Design review of a minibinder against a cupin domain-containing protein

The target was a cupin domain-containing protein from Gammaproteobacteria.

Target sequence: MKSLFWRFLAKLLARPSVADWIIKRAQRTPYDHLAIADGSRIIRLPHDTALWPGDSWYMRRWWFLRFGRLQIRVHHILLADIGRDMHDHPWQFRTFILRGGYLEAREQAGGVRRRMRLPGTTAAMHRGEFHRIAKVAPDGAWTLFVTWGQRQGWGFKSPAGAVIPHEEYGA

Starting minibinder sequence: DDDDDDDDDEEELEAFELLDALIDGMSIKEFLKKASKLSKRQKKKLARIIEIFGPKKEENGETEDDINLAREVIR

Every structure and every effect on binding reported here came from computation, not from experiment.

The first candidate was D5P+P55G+K56G, and its predicted effect on binding, judged against the starting design, was an improvement. In the binder's acidic N-terminal loop, D5 had made no lasting contact, whereas proline rested against target R113. In the loop after helix 3, K56 gave up a salt bridge to target D139, and the two new glycines only grazed target P138. Binder D3 also gained a salt bridge to target R106. The gains near the N-terminus may have outweighed the lost bridge, although no single mutation could be credited. This candidate became the baseline.

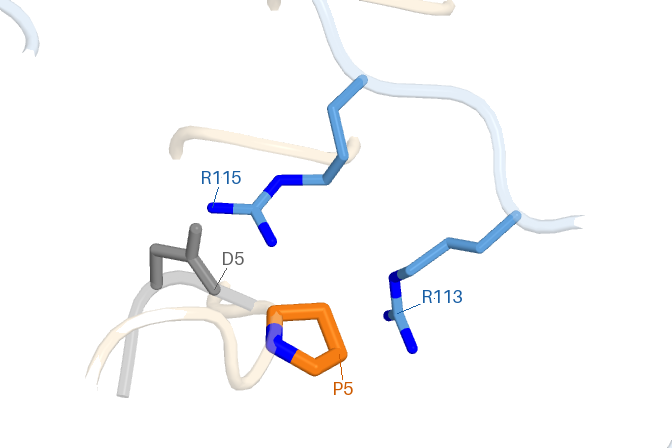
D5P near target R113 and R115, with the old binder laid onto the new pose; the old side chain is gray, the new one orange and the target's residues blue. Dashes in these pictures mark polar contacts in a single prediction; the text goes by what most predictions agree on, which may be fewer bonds.

D3R+L13M+D20A was predicted to destabilize the complex severely. Binder D3 had formed salt bridges with target R106 and R117 and a backbone hydrogen bond to target R115. Arginine kept none of these and lay against target H126. The pose shifted, parting binder D2 from target R94 and binder P5 from target R113. On helix 1, M13 reached more of the target than leucine had, while A20 lost a faint contact with target K135. Placing a positive charge among the target's arginines was a plausible cause of the decline, and the baseline stood.

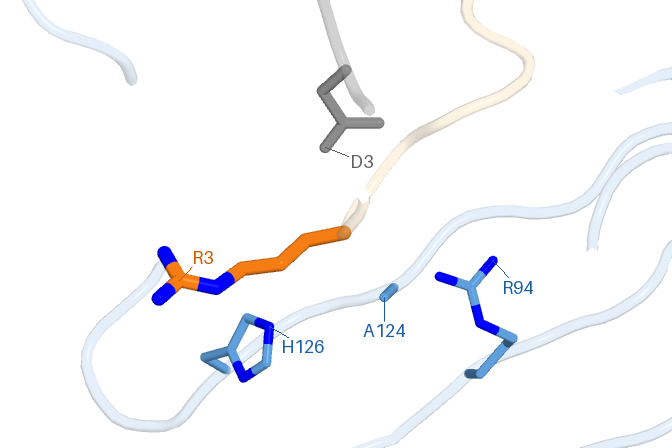
D3R with target R94, A124 and H126, the old binder laid onto the new pose.

With E12L+R48M+I52E installed, the design was predicted to be a far inferior binder. Binder L12 touched target M116 and L118 just as glutamate had. On helix 3, M48 traded a hydrogen bond to the backbone of target P119 for contact with target L118. Binder E52 gained a hydrogen bond to the backbone of target G100, but pressed a charge against the nonpolar L118 and P119, which may have been costly. Binder D2 and D3 each lost a salt bridge as well. None of the mutations was kept.

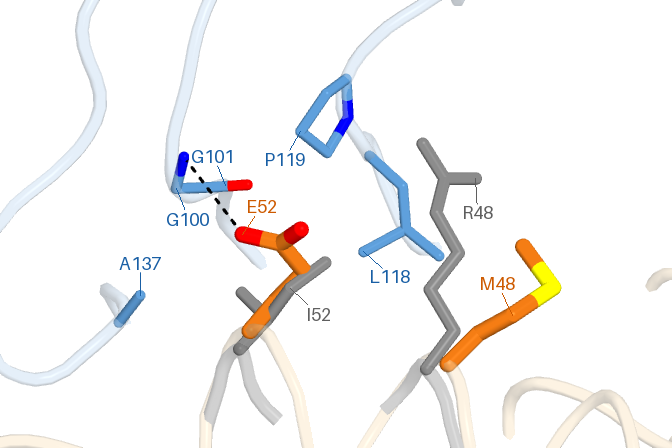
I52E and R48M beside target G100, L118 and P119.

The next change was R48A+F53A+G56L, and the modelled hold on the target became much looser. No reliable bound arrangement emerged, so there were no new contacts to inspect. In the baseline, F53 on helix 3 had nestled among target G101, Y102, M116, L118, V136 and A137. Alanine would leave that largely hydrophobic site unfilled, a likely explanation even though the other mutations could have contributed. The baseline was unchanged.

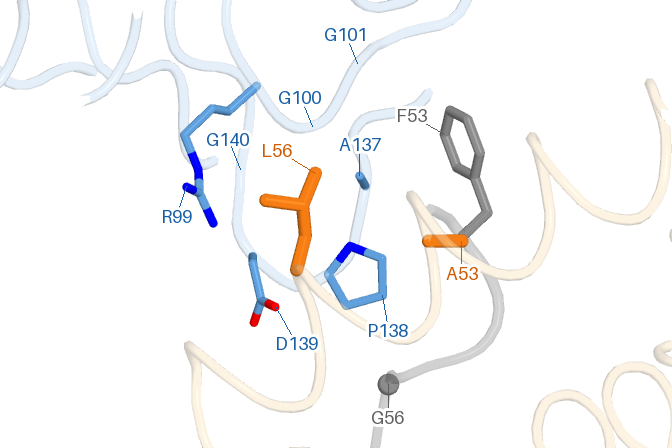
F53A and G56L laid onto the earlier design's pose, near target G101, A137, P138 and D139.

For D2Q+E10W+F53Y, predicted affinity was greatly diminished versus the baseline, and the candidate was dropped. Neutral Q2 lost the binder's salt bridge to target R94, and W10 on helix 1 found no consistent partner. Binder Y53 made a hydrogen bond to the backbone of target Y102, but no longer packed against that residue or target G101. Binder D3 also lost its links to target R106 and R115. The new hydrogen bond apparently could not make up for these losses.

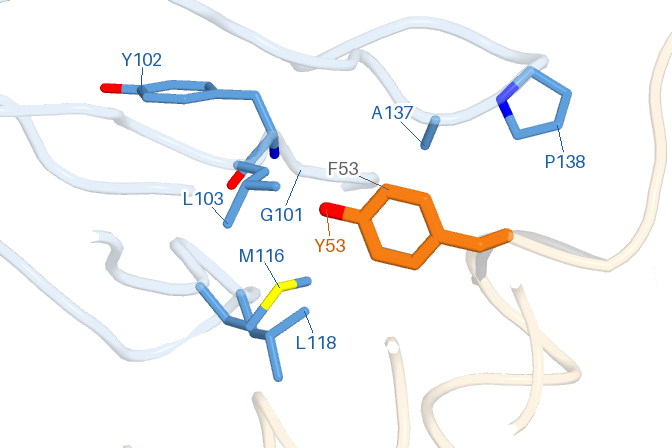
F53Y among target G101, Y102, M116, L118 and A137.

The computed effect of P5N+L13Y+I52L on binding was a reduction, so the baseline stayed. Binder Y13 added contacts with target L103 and M116, and binder L52 added target L118. However, N5 lost the proline's contact with target R113, binder E17 lost its salt bridge to target R114, and binder D2 and D3 each shed an interaction. Broader packing by the helices did not seem to repay the disruption elsewhere.

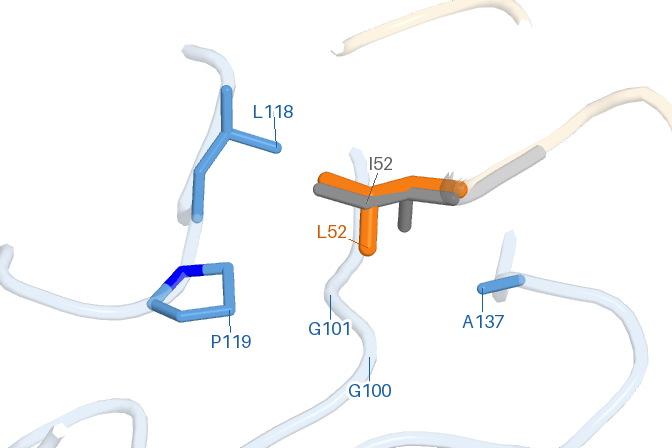
I52L beside target G100, L118 and P119.

D2N+F53Y+G55Y strongly destabilized the modelled complex and was not kept. The binder could not be placed on the target with confidence. Asparagine removed the charge with which binder D2 had paired with target R94, Y53 again added a hydroxyl to a closely surrounded ring, and Y55 put bulk where glycine had brushed target P138. Which of these mattered most remained unresolved.

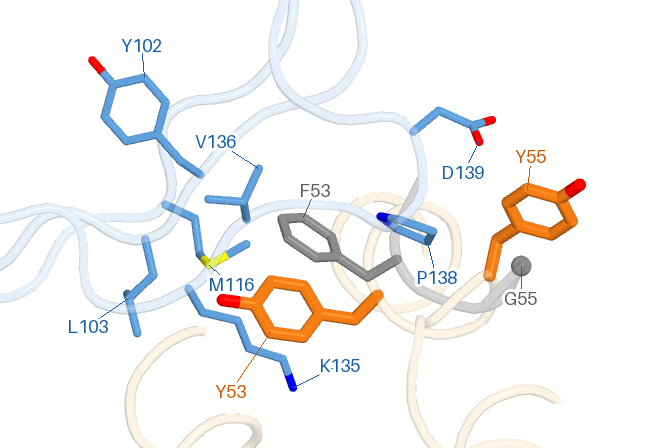
F53Y and G55Y with target Y102, M116, V136 and P138.

With D4V+D9A+E12K installed, the design was predicted to be a superior binder. In the N-terminal loop, D4 had only skimmed target R115, whereas valine settled against target S3, W6, R7 and T122. On helix 1, A9 still touched target R115 despite losing the salt bridge, and K12 kept the contacts with target M116 and L118, probably through its aliphatic stem. The binder's acids changed partners, D2 now pairing with target R115 and R117, and D3 with target R94. A small hydrophobic anchor at position 4 was the most visible gain, though it was not tested alone. All three mutations entered the baseline.

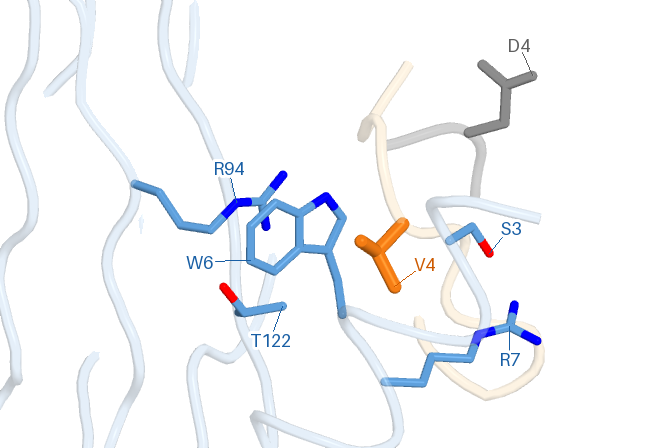
D4V with target S3, W6, R7 and T122, the old binder laid onto the new pose.

The change to L13I+R48E+I52Q made the predicted hold much looser and was discarded. Binder I13 extended its contacts from target R114 to R115 and M116. On helix 3, however, E48 lost the hydrogen bond to target P119 and made no stable replacement, while Q52 lay against target L118 instead of G100. An acid and an amide may have been poor partners for this mostly nonpolar stretch of the target.

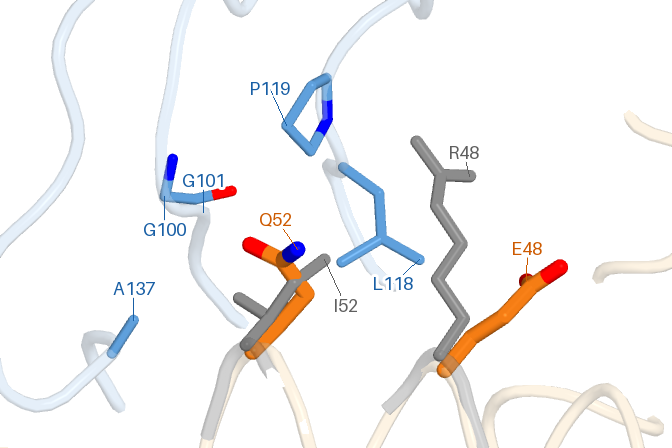
I52Q and R48E near target G100, L118 and P119.

Predicted affinity for L13K+R48N+F53L fell far below the baseline, which was retained. No dependable pose was found. Lysine brought a positive charge to a binder position that had leaned on target R114, N48 shortened the side chain that had reached target P119, and L53 removed the aromatic ring. Charge repulsion and poorer filling of the hydrophobic site were both reasonable suspects.

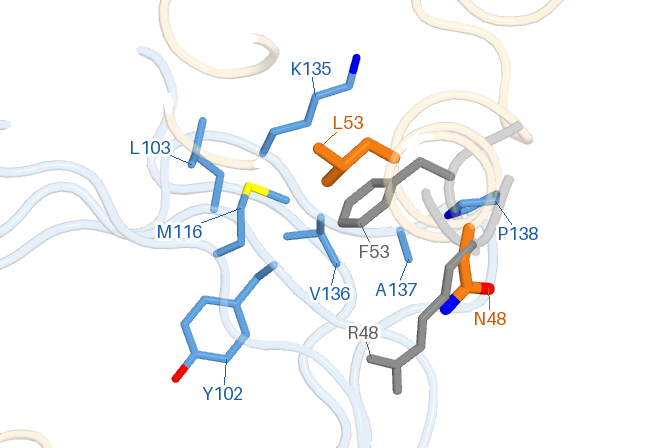
F53L and R48N with target Y102, M116, V136 and A137.

The effect of D3Y+R48L+I52L on predicted binding was a large reduction. Binder D3 had held a salt bridge to target R94 and a hydrogen bond to the backbone of target A124, but tyrosine made only glancing contacts. Binder L48 scarcely reached target L118, while L52 preserved the contact with target G100. Salt bridges from binder D2 to target R115 and from binder D20 to target K135 also disappeared. The losses again suggested that position 3 needed its acid, and the baseline stood.

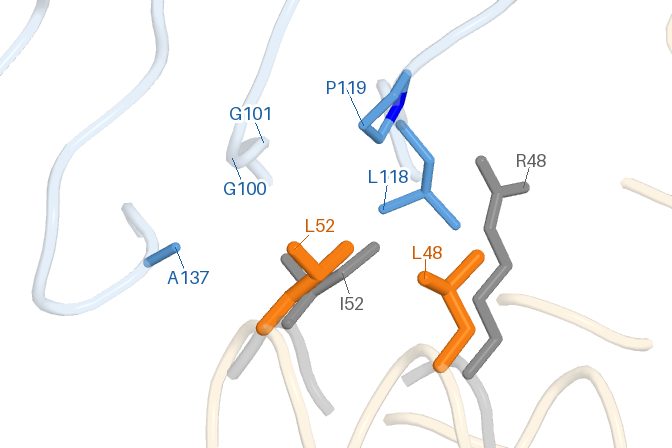
I52L and R48L beside target G100, L118 and P119.

V4D+A9D+F16W was computed to destabilize the complex and was set aside. Restoring the two aspartates recovered the salt bridge from binder position 9 to target R115, but sacrificed the valine's packing. The pose moved, and binder D2 and D3 lost their existing salt bridges, although D3 found target R115. On helix 1, W16 touched target L103, M116 and K135, as phenylalanine had. The result was consistent with V4 anchoring the loop, without ruling out a cost from the larger ring.

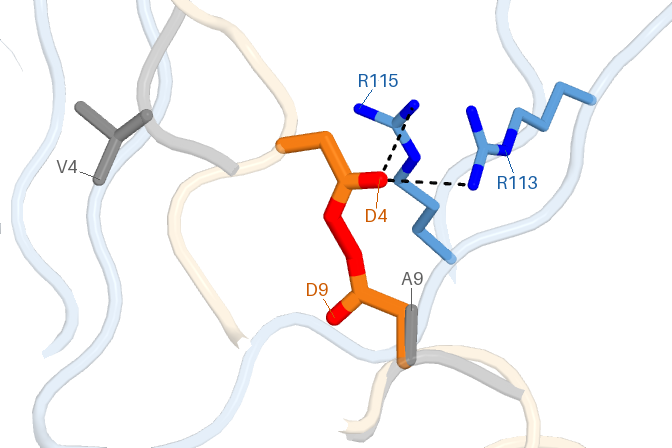
V4D and A9D with target R113 and R115, the old binder laid onto the new pose.

With R48M+I52E+F53W installed, the design was expected to be a far inferior binder, and it was not carried forward. It had no well-defined position on the target. All three mutations altered the contact face of helix 3, and the first two had already appeared together in a much weaker prediction. Tryptophan may also have been too large for the site that binder F53 occupied, but no contacts were available to confirm this.

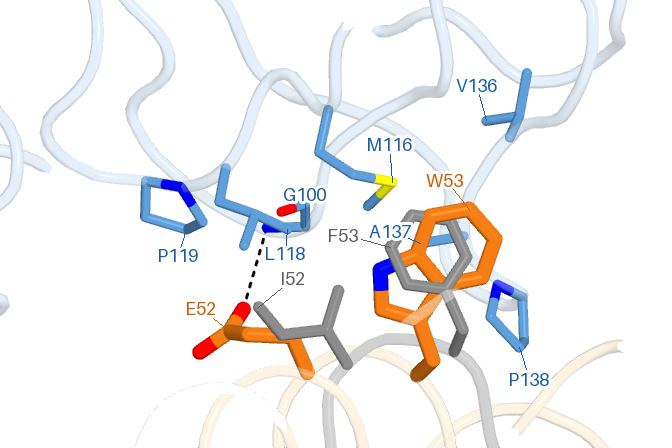
F53W and I52E with target G100, M116, L118 and V136.

The next change, D3E+L13F+F16N, left the modelled hold much looser, again without a trustworthy pose. Glutamate kept the charge of binder D3 but lengthened its reach, and F13 added bulk where leucine had met target R114. Binder N16 replaced the ring that had covered target L103, M116 and K135 with a small polar group. That lost hydrophobic cover was one plausible cause, and the baseline remained.

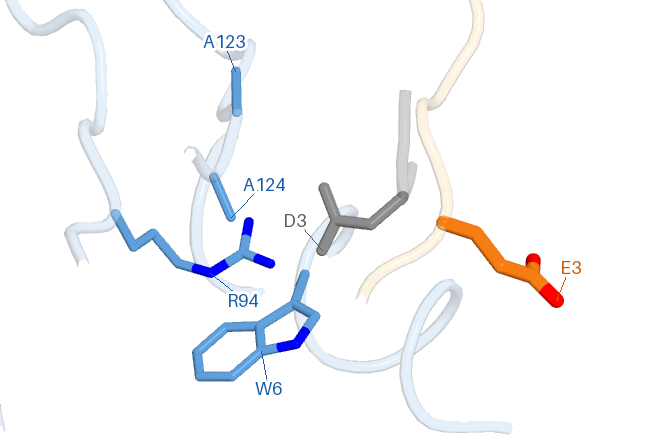
D3E laid onto the earlier design's pose, near target W6, R94 and A124.

For E17L+Q42D+K45H, predicted affinity improved over the baseline. On helix 1, L17 gave up a salt bridge to target R114 and only brushed that residue. Positions 42 and 45 on helix 3 had no persistent target contact before or after, and binder K12 lost its contact with target L118. The contacts did not explain the gain. This candidate became the new baseline.

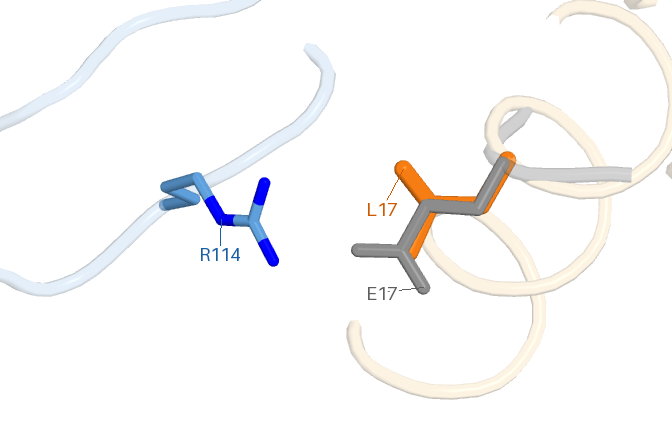
E17L beside target R114.

The predicted effect of R48H+E59D+D65R, judged against that baseline, was about neutral, and it was not adopted. Binder H48 lost the hydrogen bond to target P119 and only lightly touched target L118 and P119. Position 59 in a binder loop and position 65 on helix 4 remained without stable contacts. Target L118 regained binder K12 but lost binder F53, and binder D7 lost a salt bridge to target R7. The arginine's hydrogen bond therefore appeared dispensable here, a reason not to blame the earlier declines on its loss alone.

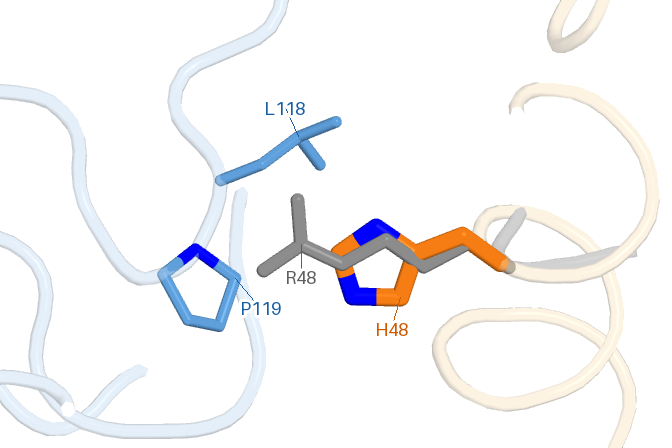
R48H beside target L118 and P119.

D6E+R48H+G61P left the predicted stability of the complex essentially unchanged. In the N-terminal loop, E6 rested on target T121, which aspartate had only grazed along with target R7 and M116. Binder H48 again lost the hydrogen bond to target P119, and P61 on helix 4 made no lasting contact. Histidine thus seemed tolerated at position 48 in two different combinations, but the baseline was kept.

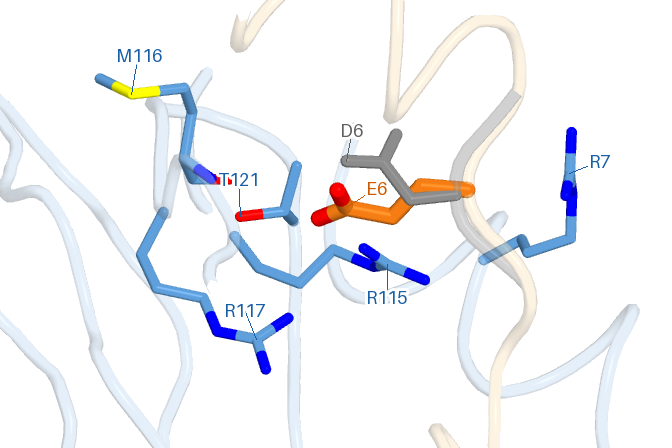
D6E with target R7, M116 and T121.

The best design overall was the baseline established by E17L+Q42D+K45H. It carried D4V+D5P+D9A+E12K+E17L+Q42D+K45H+P55G+K56G, had a confidently modelled interface, and was predicted to bind far better than the starting design.

Final sequence: DDDVPDDDAEEKLEAFLLLDALIDGMSIKEFLKKASKLSKRDKKHLARIIEIFGGGKEENGETEDDINLAREVIR

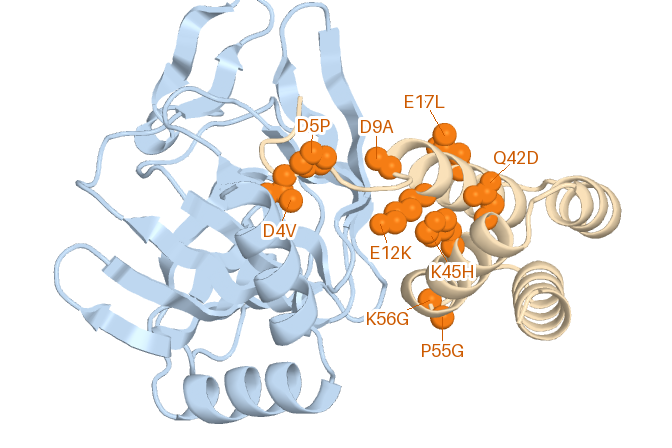
The whole final complex, with the target pale blue, the binder pale orange and the side chains that differ from the start as orange spheres.

Taken together, the predictions favored a hydrophobic face on helices 1 and 3, paired with an acidic N-terminal loop. On the helices, they favored phenylalanine at binder position 53, in the site lined by target G101, Y102, M116, L118, V136 and A137, and at position 16, over target L103, M116 and K135. Aliphatic side chains completed that face, with binder L13 on target R114, I49 on target L118, and I52 on target G100 and P119. Position 48 accepted arginine or histidine. In the loop, the predictions favored aspartate at position 2 for target R113, R115 and R117 and at position 3 for target R94, followed by a small hydrophobic residue against target W6, R7 and T122. Binder P5 and D7 added links to target R7.

The predictions disfavored candidates that removed the charge at binder position 2 or 3, returned position 4 to an acid, made position 16 or 52 polar, or replaced L13 or F53. Even leucine at position 52 appeared only in weaker candidates. By contrast, the salt bridges from binder positions 9, 17 and 56 were each given up in a candidate with better predicted binding. Because the mutations always came in groups, these preferences for individual positions remained inferences.